Minibinder design against a Lar family restriction alleviation protein

The binder covers a surface of a bacterial Lar family restriction alleviation protein where strands and neighbouring loops present a mix of aromatic and acidic side chains. The target sequence may be a single domain of the protein. All structures and outcomes here are predictions from models, and none has been checked by experiment.

Target sequence: MLNKSSSFMCPVCGYPDLNEAPYDSFGCATYSICPCCGTEFGYDDSEVSHSVLREKWVNGGMKWWSEYLPSSTNWNPVRQLEEAGLASGK

Starting binder, 84 residues: SKARVREYIEAVLRRLSAYSPEEVEAVVRILLEEGDFSVFDGFSASELLRILDRLQKAKERWGLEEAQRVIDRIREIIEEKEAQ

Modelled complex:
């Protein structure tokens, strides 16, 4: 029971607190939007890989996307990528 | 009927991830055409915030600047709920 979180990780930017899985148990996109990077699953990622979307977000300055759902006060996008295993290596 | 249309609008807005972006846009356009935003009075602040994100996406994706009217009303409703 307590072993599962109701939150999900964004496969693009690593944001750990999505309220809905990007893909359901059948692998279909849920059309949810990550508030951090703004990716709409099933639309923005239909012809473009998550790694390409991540590069665009990083090169754009790792900005918090949602104007209305605020980030936590301690949000750090570099740490977020590192903790998600999505930081660029050598 | 008007009752059925209202039920559909509410269903889409409560389950945004179950409907395509184009279906959500169509609901927004109906709301703007009707000019009646009272459907939002029955939504929680957390539900309204998710609707705001979808409206932000619609403005970015399709240039739907009219959505700002819906955004402004939703923000007023959120403020009203938080003041209580």

Binder helix 4 initially lies across the target's strand residues Y31, I33, G38 and E40, its loop residues Y43 and D44, and its W65–L69 stretch. Helix 5 meets target Y68, while helix 2 reaches target Y31, E40 and Y43. Each step mutates the running best and is compared with it, and only improvements carry forward.

1. D53S replaces a helix 4 aspartate that rests on target W65 and hydrogen-bonds to target S66. Given D53S, the binder is predicted to bind better, and this becomes the running best. Serine keeps the W65 contact without the hydrogen bond. Elsewhere, binder S17 leaves target E20 and T30, and binder P21 leaves target Y31. The gain may come from removing a partly buried negative charge facing an acidic target.

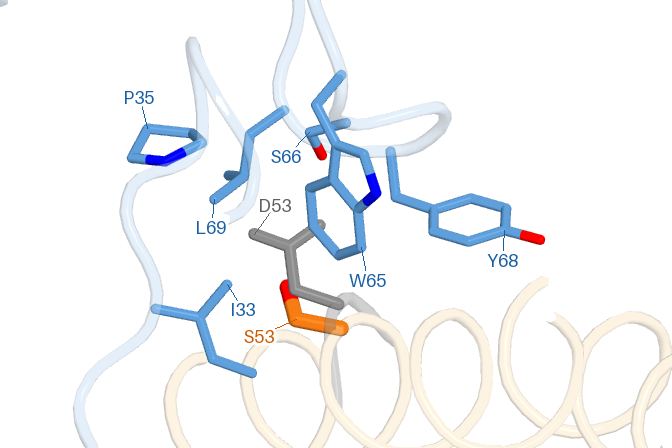
D53S, with the old side chain in gray, the new one in orange, and target I33, P35, W65, S66, Y68 and L69 in blue. Only one of the repeated predictions is pictured each time, with dashes for its possible hydrogen bonds; only those that persist from model to model count as bonds in the text.

2. L52V shortens a helix 4 leucine that lies against target Y68. Checked in silico, it looks like a downgrade. Valine still touches Y68, so the contacts alone do not explain this. Its shorter reach and weaker preference for helices are plausible causes.

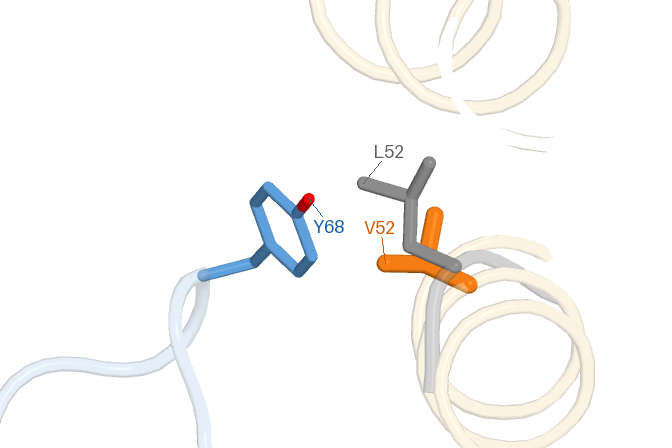
L52V beside target Y68.

3. R61S removes a helix 4 arginine that forms salt bridges with target E40 and D44 and leans on target Y43. The predicted effect is a looser hold. Serine makes no lasting target contact, and although binder L49 picks up target L69, that apparently cannot replace the charge pairing.

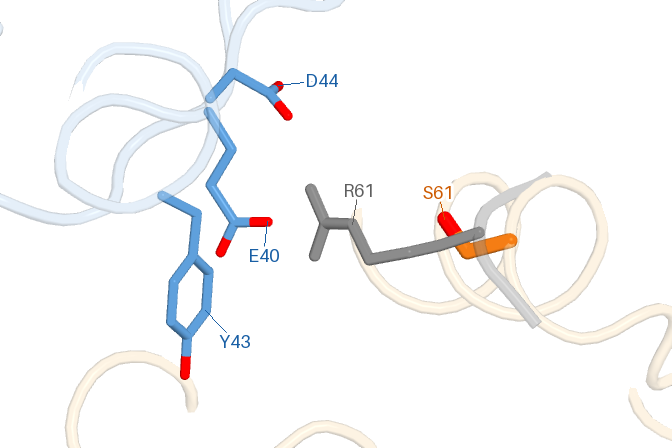
R61S with target E40, Y43 and D44.

4. W62V and R75Y change a helix 4 tryptophan that grazes target Y43 and a helix 5 arginine that rests on target Y68. The computed call for the pair is worse. V62 has no stable partner on the target, while Y75 keeps the Y68 contact. Binder S17 gains target T30, and binder P21 gains target Y31 and Y43. These contacts offer no clear cause, and neither mutation can be blamed alone.

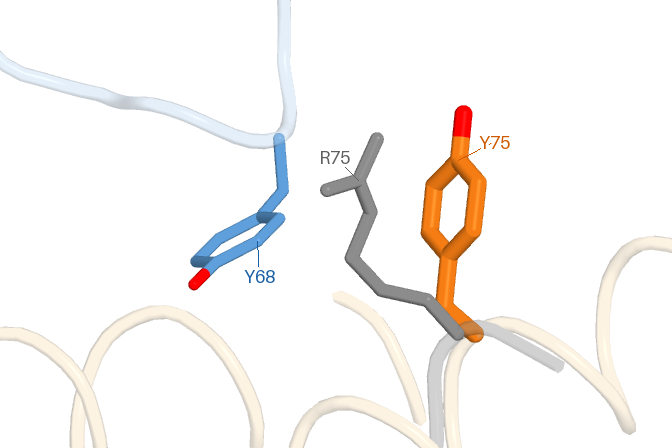
R75Y beside target Y68.

5. S53V puts a branched hydrophobic residue in place of the helix 4 serine touching target W65. Predicted binding is far worse than that of the running best. Valine touches more of the target, meeting I33 and L69 as well as W65. Branching so near the backbone may strain the helix or its fit to this surface.

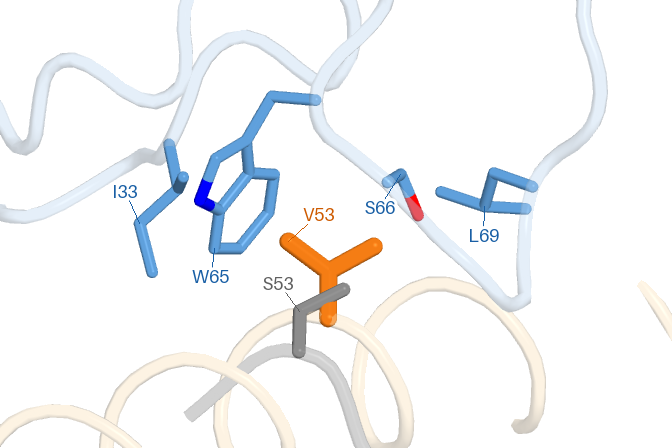
S53V among target I33, W65, S66 and L69.

6. S53W swaps the same serine, next to target W65, for a large aromatic residue. With tryptophan, the binder is expected to bind about as well, so serine stays. W53 spreads over target I33, P35, W65, S66 and L69 and hydrogen-bonds to S66. Binder K59 and Q68 engage target E67, while target Y68 gains binder L49 but loses binder Q56 and I71. Gains and losses may cancel, and size alone seems not to be valine's problem.

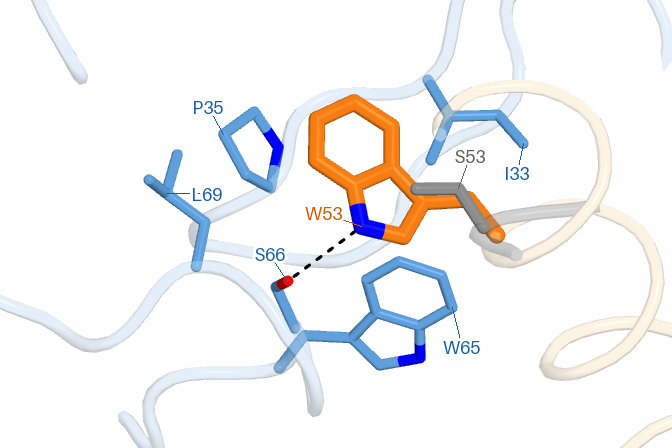
S53W among target I33, P35, W65, S66 and L69.

7. I71L moves the branch point of a helix 5 side chain that sits against target Y68. In silico it looks like an upgrade, and it joins D53S in the running best. Leucine still meets Y68. Binder P21 now lies on target Y31 and Y43, binder E22 hydrogen-bonds to Y43, and binder S53 leaves target W65. Leucine suits helices well and may let the binder settle with helix 2 better engaged.

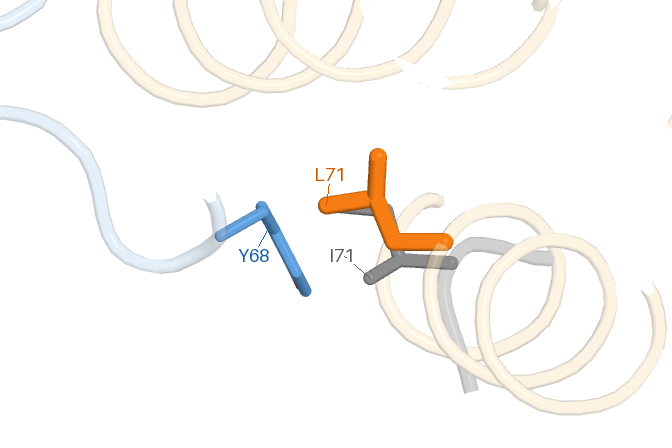
I71L beside target Y68.

8. A18G removes the methyl group from a loop alanine with no persistent target contact. The modelled hold is neither tighter nor looser, and alanine stays. Glycine only brushes target Y31, E40 and Y43, and the helix 2 contacts gained in step 7 disappear. Losing those contacts therefore does not always carry a predicted cost.

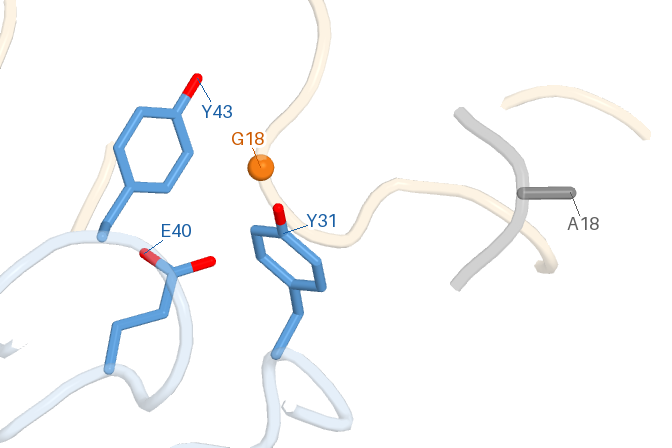
A18G near target Y31, E40 and Y43, with the old binder superimposed on the new pose.

9. R50D and E60P both alter helix 4, where R50 skims target E20 and E60 lies against target W65 and hydrogen-bonds to it. The predicted call is worse. Neither new residue holds on to the target, and helix 2 loses contacts with target Y31 and Y43, though binder R54 gains a hydrogen bond to the Y31 backbone. Proline may distort the helix and aspartate may repel E20, but their effects cannot be separated.

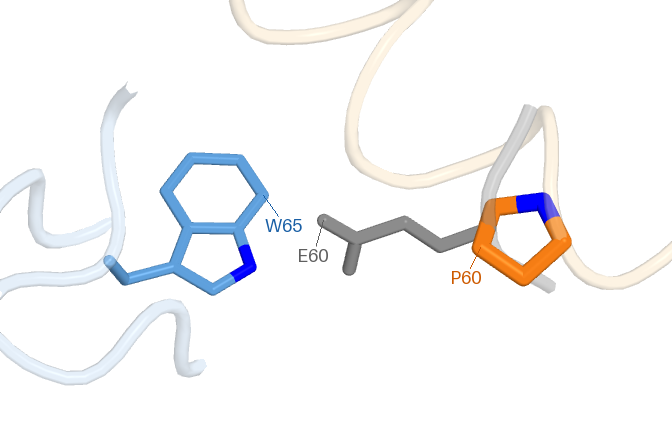
E60P beside target W65.

10. R61P replaces the helix 4 arginine that engages target E40, Y43 and D44. Computed binding falls far below that of the running best, and the variant cannot be placed reliably on the target. Proline removes the charge, as serine does in step 3, and probably disrupts the helix as well.

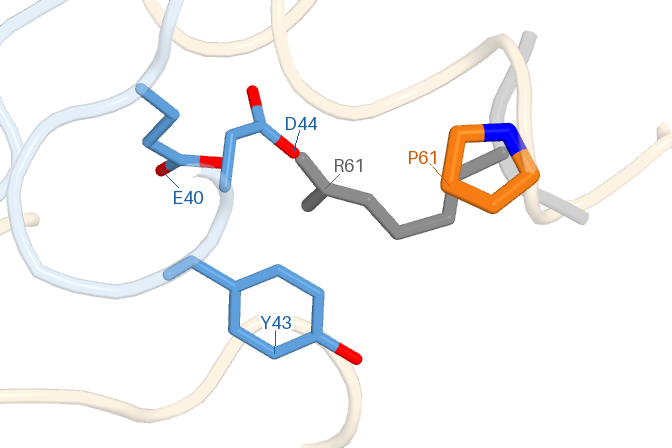
R61P overlaid on the earlier design's pose, with target E40, Y43 and D44.

11. P21I changes the helix 2 proline nestled against target Y31, E40 and Y43. Given isoleucine here, the binder is predicted to bind worse. I21 finds no stable contact, and binder E22 loses its hold on target Y43. The compact proline ring probably both fits against the tyrosines and shapes the start of the helix.

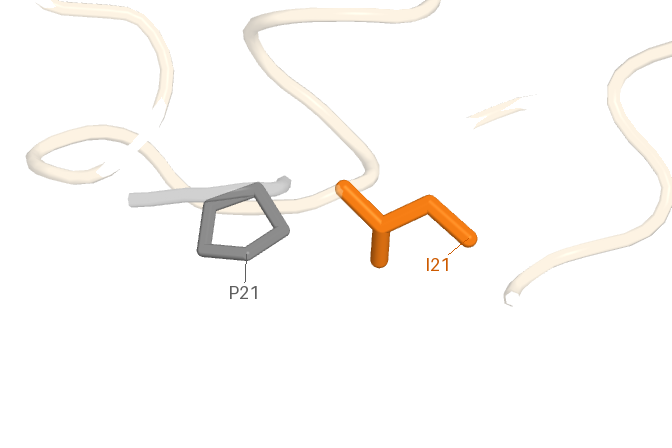
P21I, with the old binder superimposed on the new pose and no target residue near enough to draw.

12. E22F replaces the helix 2 glutamate that touches and hydrogen-bonds to target Y43. Checked computationally, it looks like a downgrade. Phenylalanine does not settle on the target, and binder P21 comes off target Y31 and Y43. Binder S53 and R54 gain contacts with target W65 and Y31, respectively. This position seems to favor a hydrogen-bond acceptor over another ring.

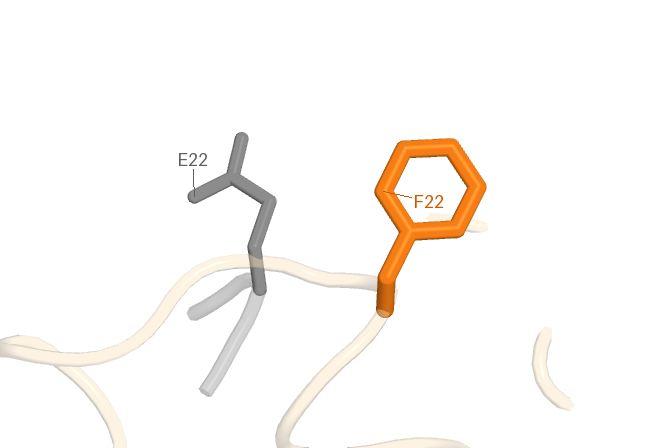
E22F, with the old binder overlaid on the new pose and no target residue within drawing range.

13. K57L removes a helix 4 lysine that runs along target I33, E40 and W65, hydrogen-bonds to the target's G38 backbone and pairs with its D44. The expected effect is a far looser hold. Leucine preserves the packing but makes neither polar interaction, and helix 2 also loses contacts. A new salt bridge from binder K59 to target E67 does not compensate, which suggests that the lysine's charged tip matters greatly.

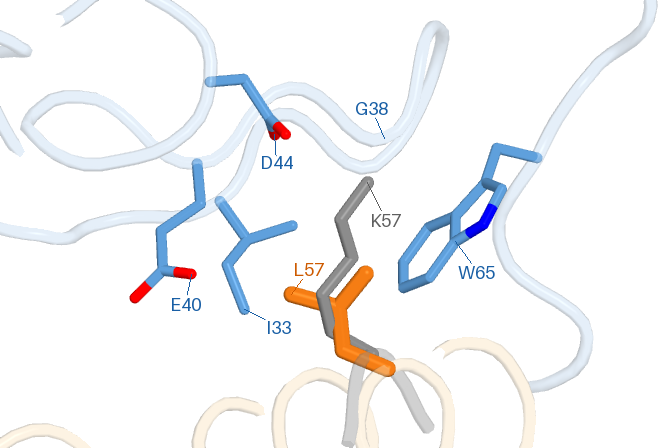
K57L among target I33, G38, E40, D44 and W65.

14. K57R keeps a positive charge on the side chain that reaches target G38 and D44. The computed call is far worse. Arginine retains the D44 salt bridge and lies on target I33 and W65, but loses the G38 hydrogen bond and the contact with target E40. Charge alone appears insufficient, perhaps because the site fits a small ammonium group better than a broad, flat guanidinium.

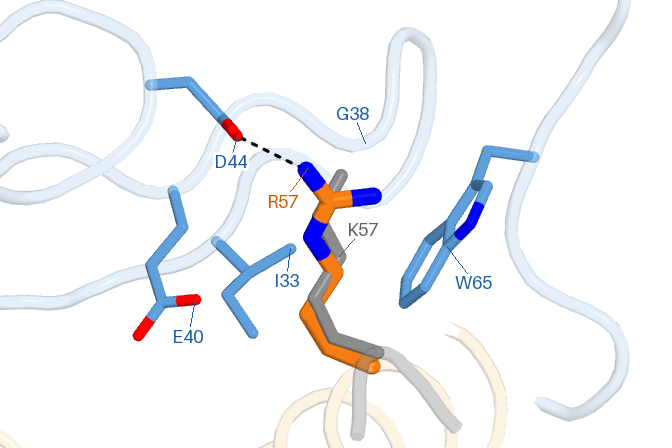
K57R among target I33, G38, E40, D44 and W65.

15. Q56R lengthens a helix 4 glutamine that lies against target W65 and E67 and hydrogen-bonds to their backbones. Predicted binding is far poorer than that of the running best. Arginine still touches those residues but loses the bond to E67, and helix 2 gives up contacts with target Y31 and Y43. Glutamine's amide can both donate and accept hydrogen bonds, so it probably matches this loop in a way that arginine's donor-only side chain cannot.

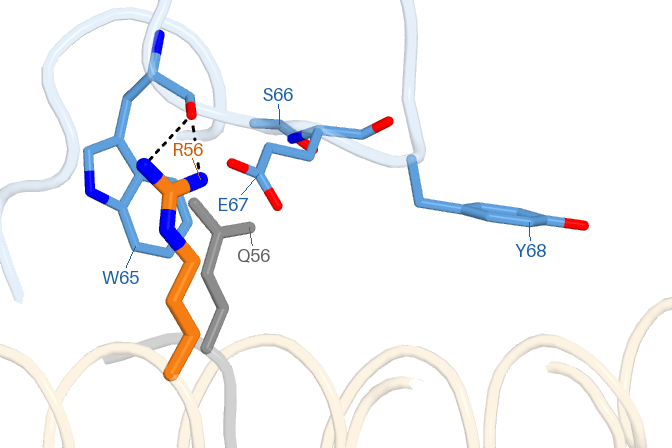
Q56R with target W65, S66, E67 and Y68.

16. L52A and S53D change adjacent helix 4 residues, which at this point touch target Y68 and I33, respectively. With both mutations, the binder is expected to bind far worse. A52 still reaches Y68, and D53 recovers its contact with target W65 and its hydrogen bond to target S66. Steps 1 and 2 suggest that both the restored charge and the smaller hydrophobic side chain could contribute, in unknown shares.

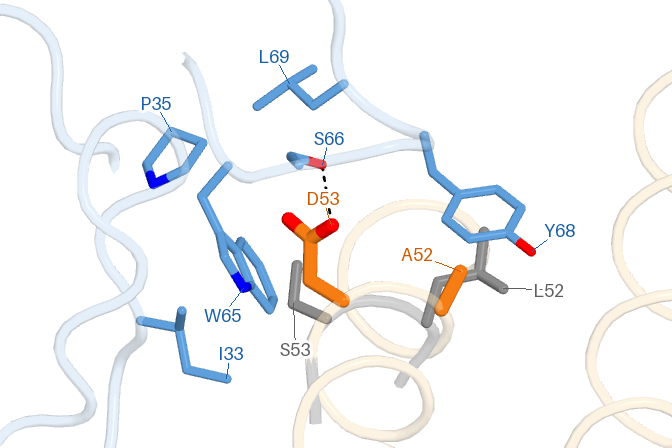
L52A and S53D with target I33, P35, W65, S66, Y68 and L69.

17. A45P in helix 4 and A67I in helix 5 replace alanines with no lasting target contact. In silico the pair looks like an upgrade, and both enter the running best. Neither new residue engages the target, so the contacts do not explain the gain. Proline might stiffen the beginning of helix 4, or isoleucine might improve packing within the binder, but neither is tried alone.

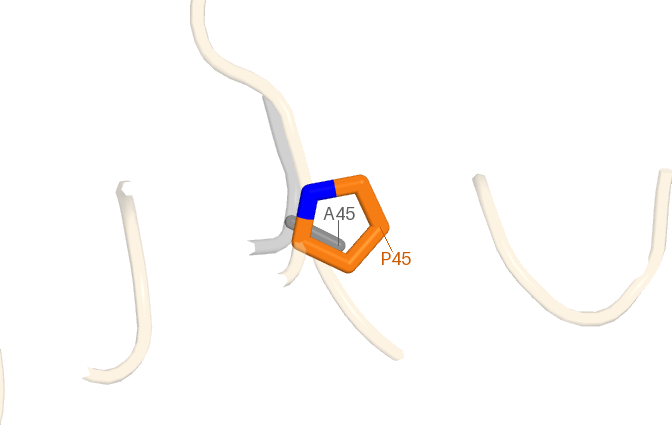
A45P, with no target residue close enough to show.

18. S20L enlarges the loop serine just before helix 2, which lightly touches target Y31. The predicted hold is much looser. Leucine finds no steady partner, and binder P21 and E22 lose contacts with the target's tyrosines, while binder S53 and R54 gain ones with target W65 and Y31. Serine often caps the start of a helix, so losing such a cap may unsettle this corner of the binder.

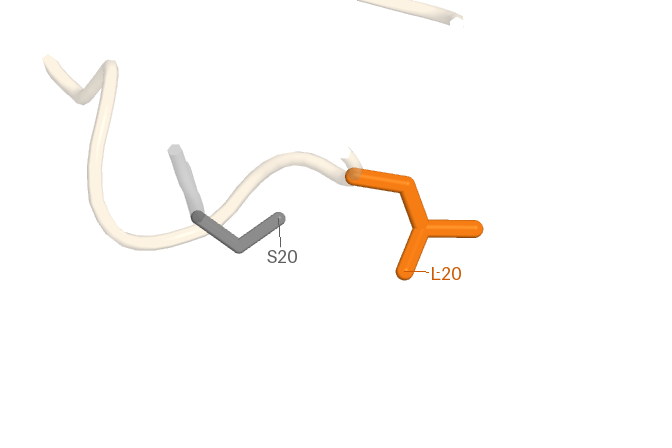
S20L, with the old binder superimposed on the new pose and no target residue near enough to appear.

19. Q56Y and R61I replace the helix 4 glutamine bonded to the target's W65 and E67 backbone and the arginine paired with target E40 and D44. The modelled call is far worse. No dependable bound arrangement emerges. Removing polar anchors from separate parts of the helix is a likely cause, though the damage cannot be assigned to either mutation alone.

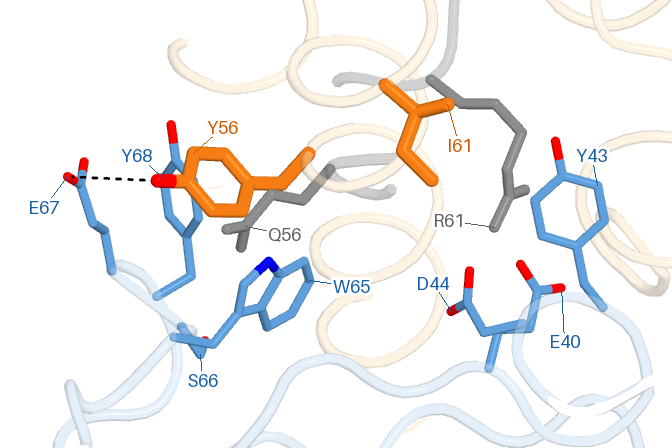
Q56Y and R61I with target E40, Y43, D44, W65, S66, E67 and Y68.

The overall best design comes from step 17 and carries A45P, D53S, A67I and I71L. It is predicted to bind far better than the starting design, with a confidently modelled interface.

Final binder: SKARVREYIEAVLRRLSAYSPEEVEAVVRILLEEGDFSVFDGFSPSELLRILSRLQKAKERWGLEEIQRVLDRIREIIEEKEAQ

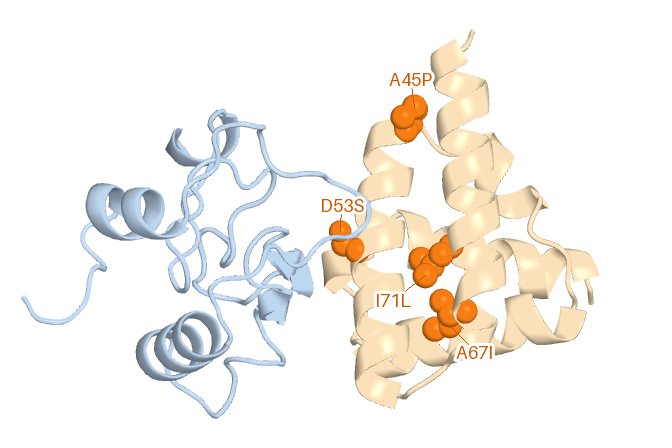
The whole final complex, with the target in pale blue, the binder in pale orange, and side chains that differ from the start as orange spheres.

The predictions favor a binder whose helix 4 carries the interface through closely fitted polar side chains. They call for lysine at 57 to reach target G38 and D44, arginine at 61 to pair with target E40 and D44, and glutamine at 56 to bond to the backbone of target W65 and E67. In the final model, binder R50 and R54 add salt bridges to target E20 and E40, and binder E60 hydrogen-bonds to target W65, although no step isolates their roles.

Around target Y68, the predictions favor leucine at binder positions 52 and 71, with R75 alongside. At position 53, serine is preferred to aspartate and strongly preferred to valine, while tryptophan is tolerated without benefit. Near target Y31 and Y43, binder S20, P21 and E22 each fare better than the larger hydrophobic replacement tried. Binder P45 and I67 are favored as a pair despite making no steady target contact.

The changes to avoid, on these predictions, are proline in the target-facing stretch of helix 4, loss of the positive charge at 57 or 61, and arginine as a stand-in for binder K57 or Q56.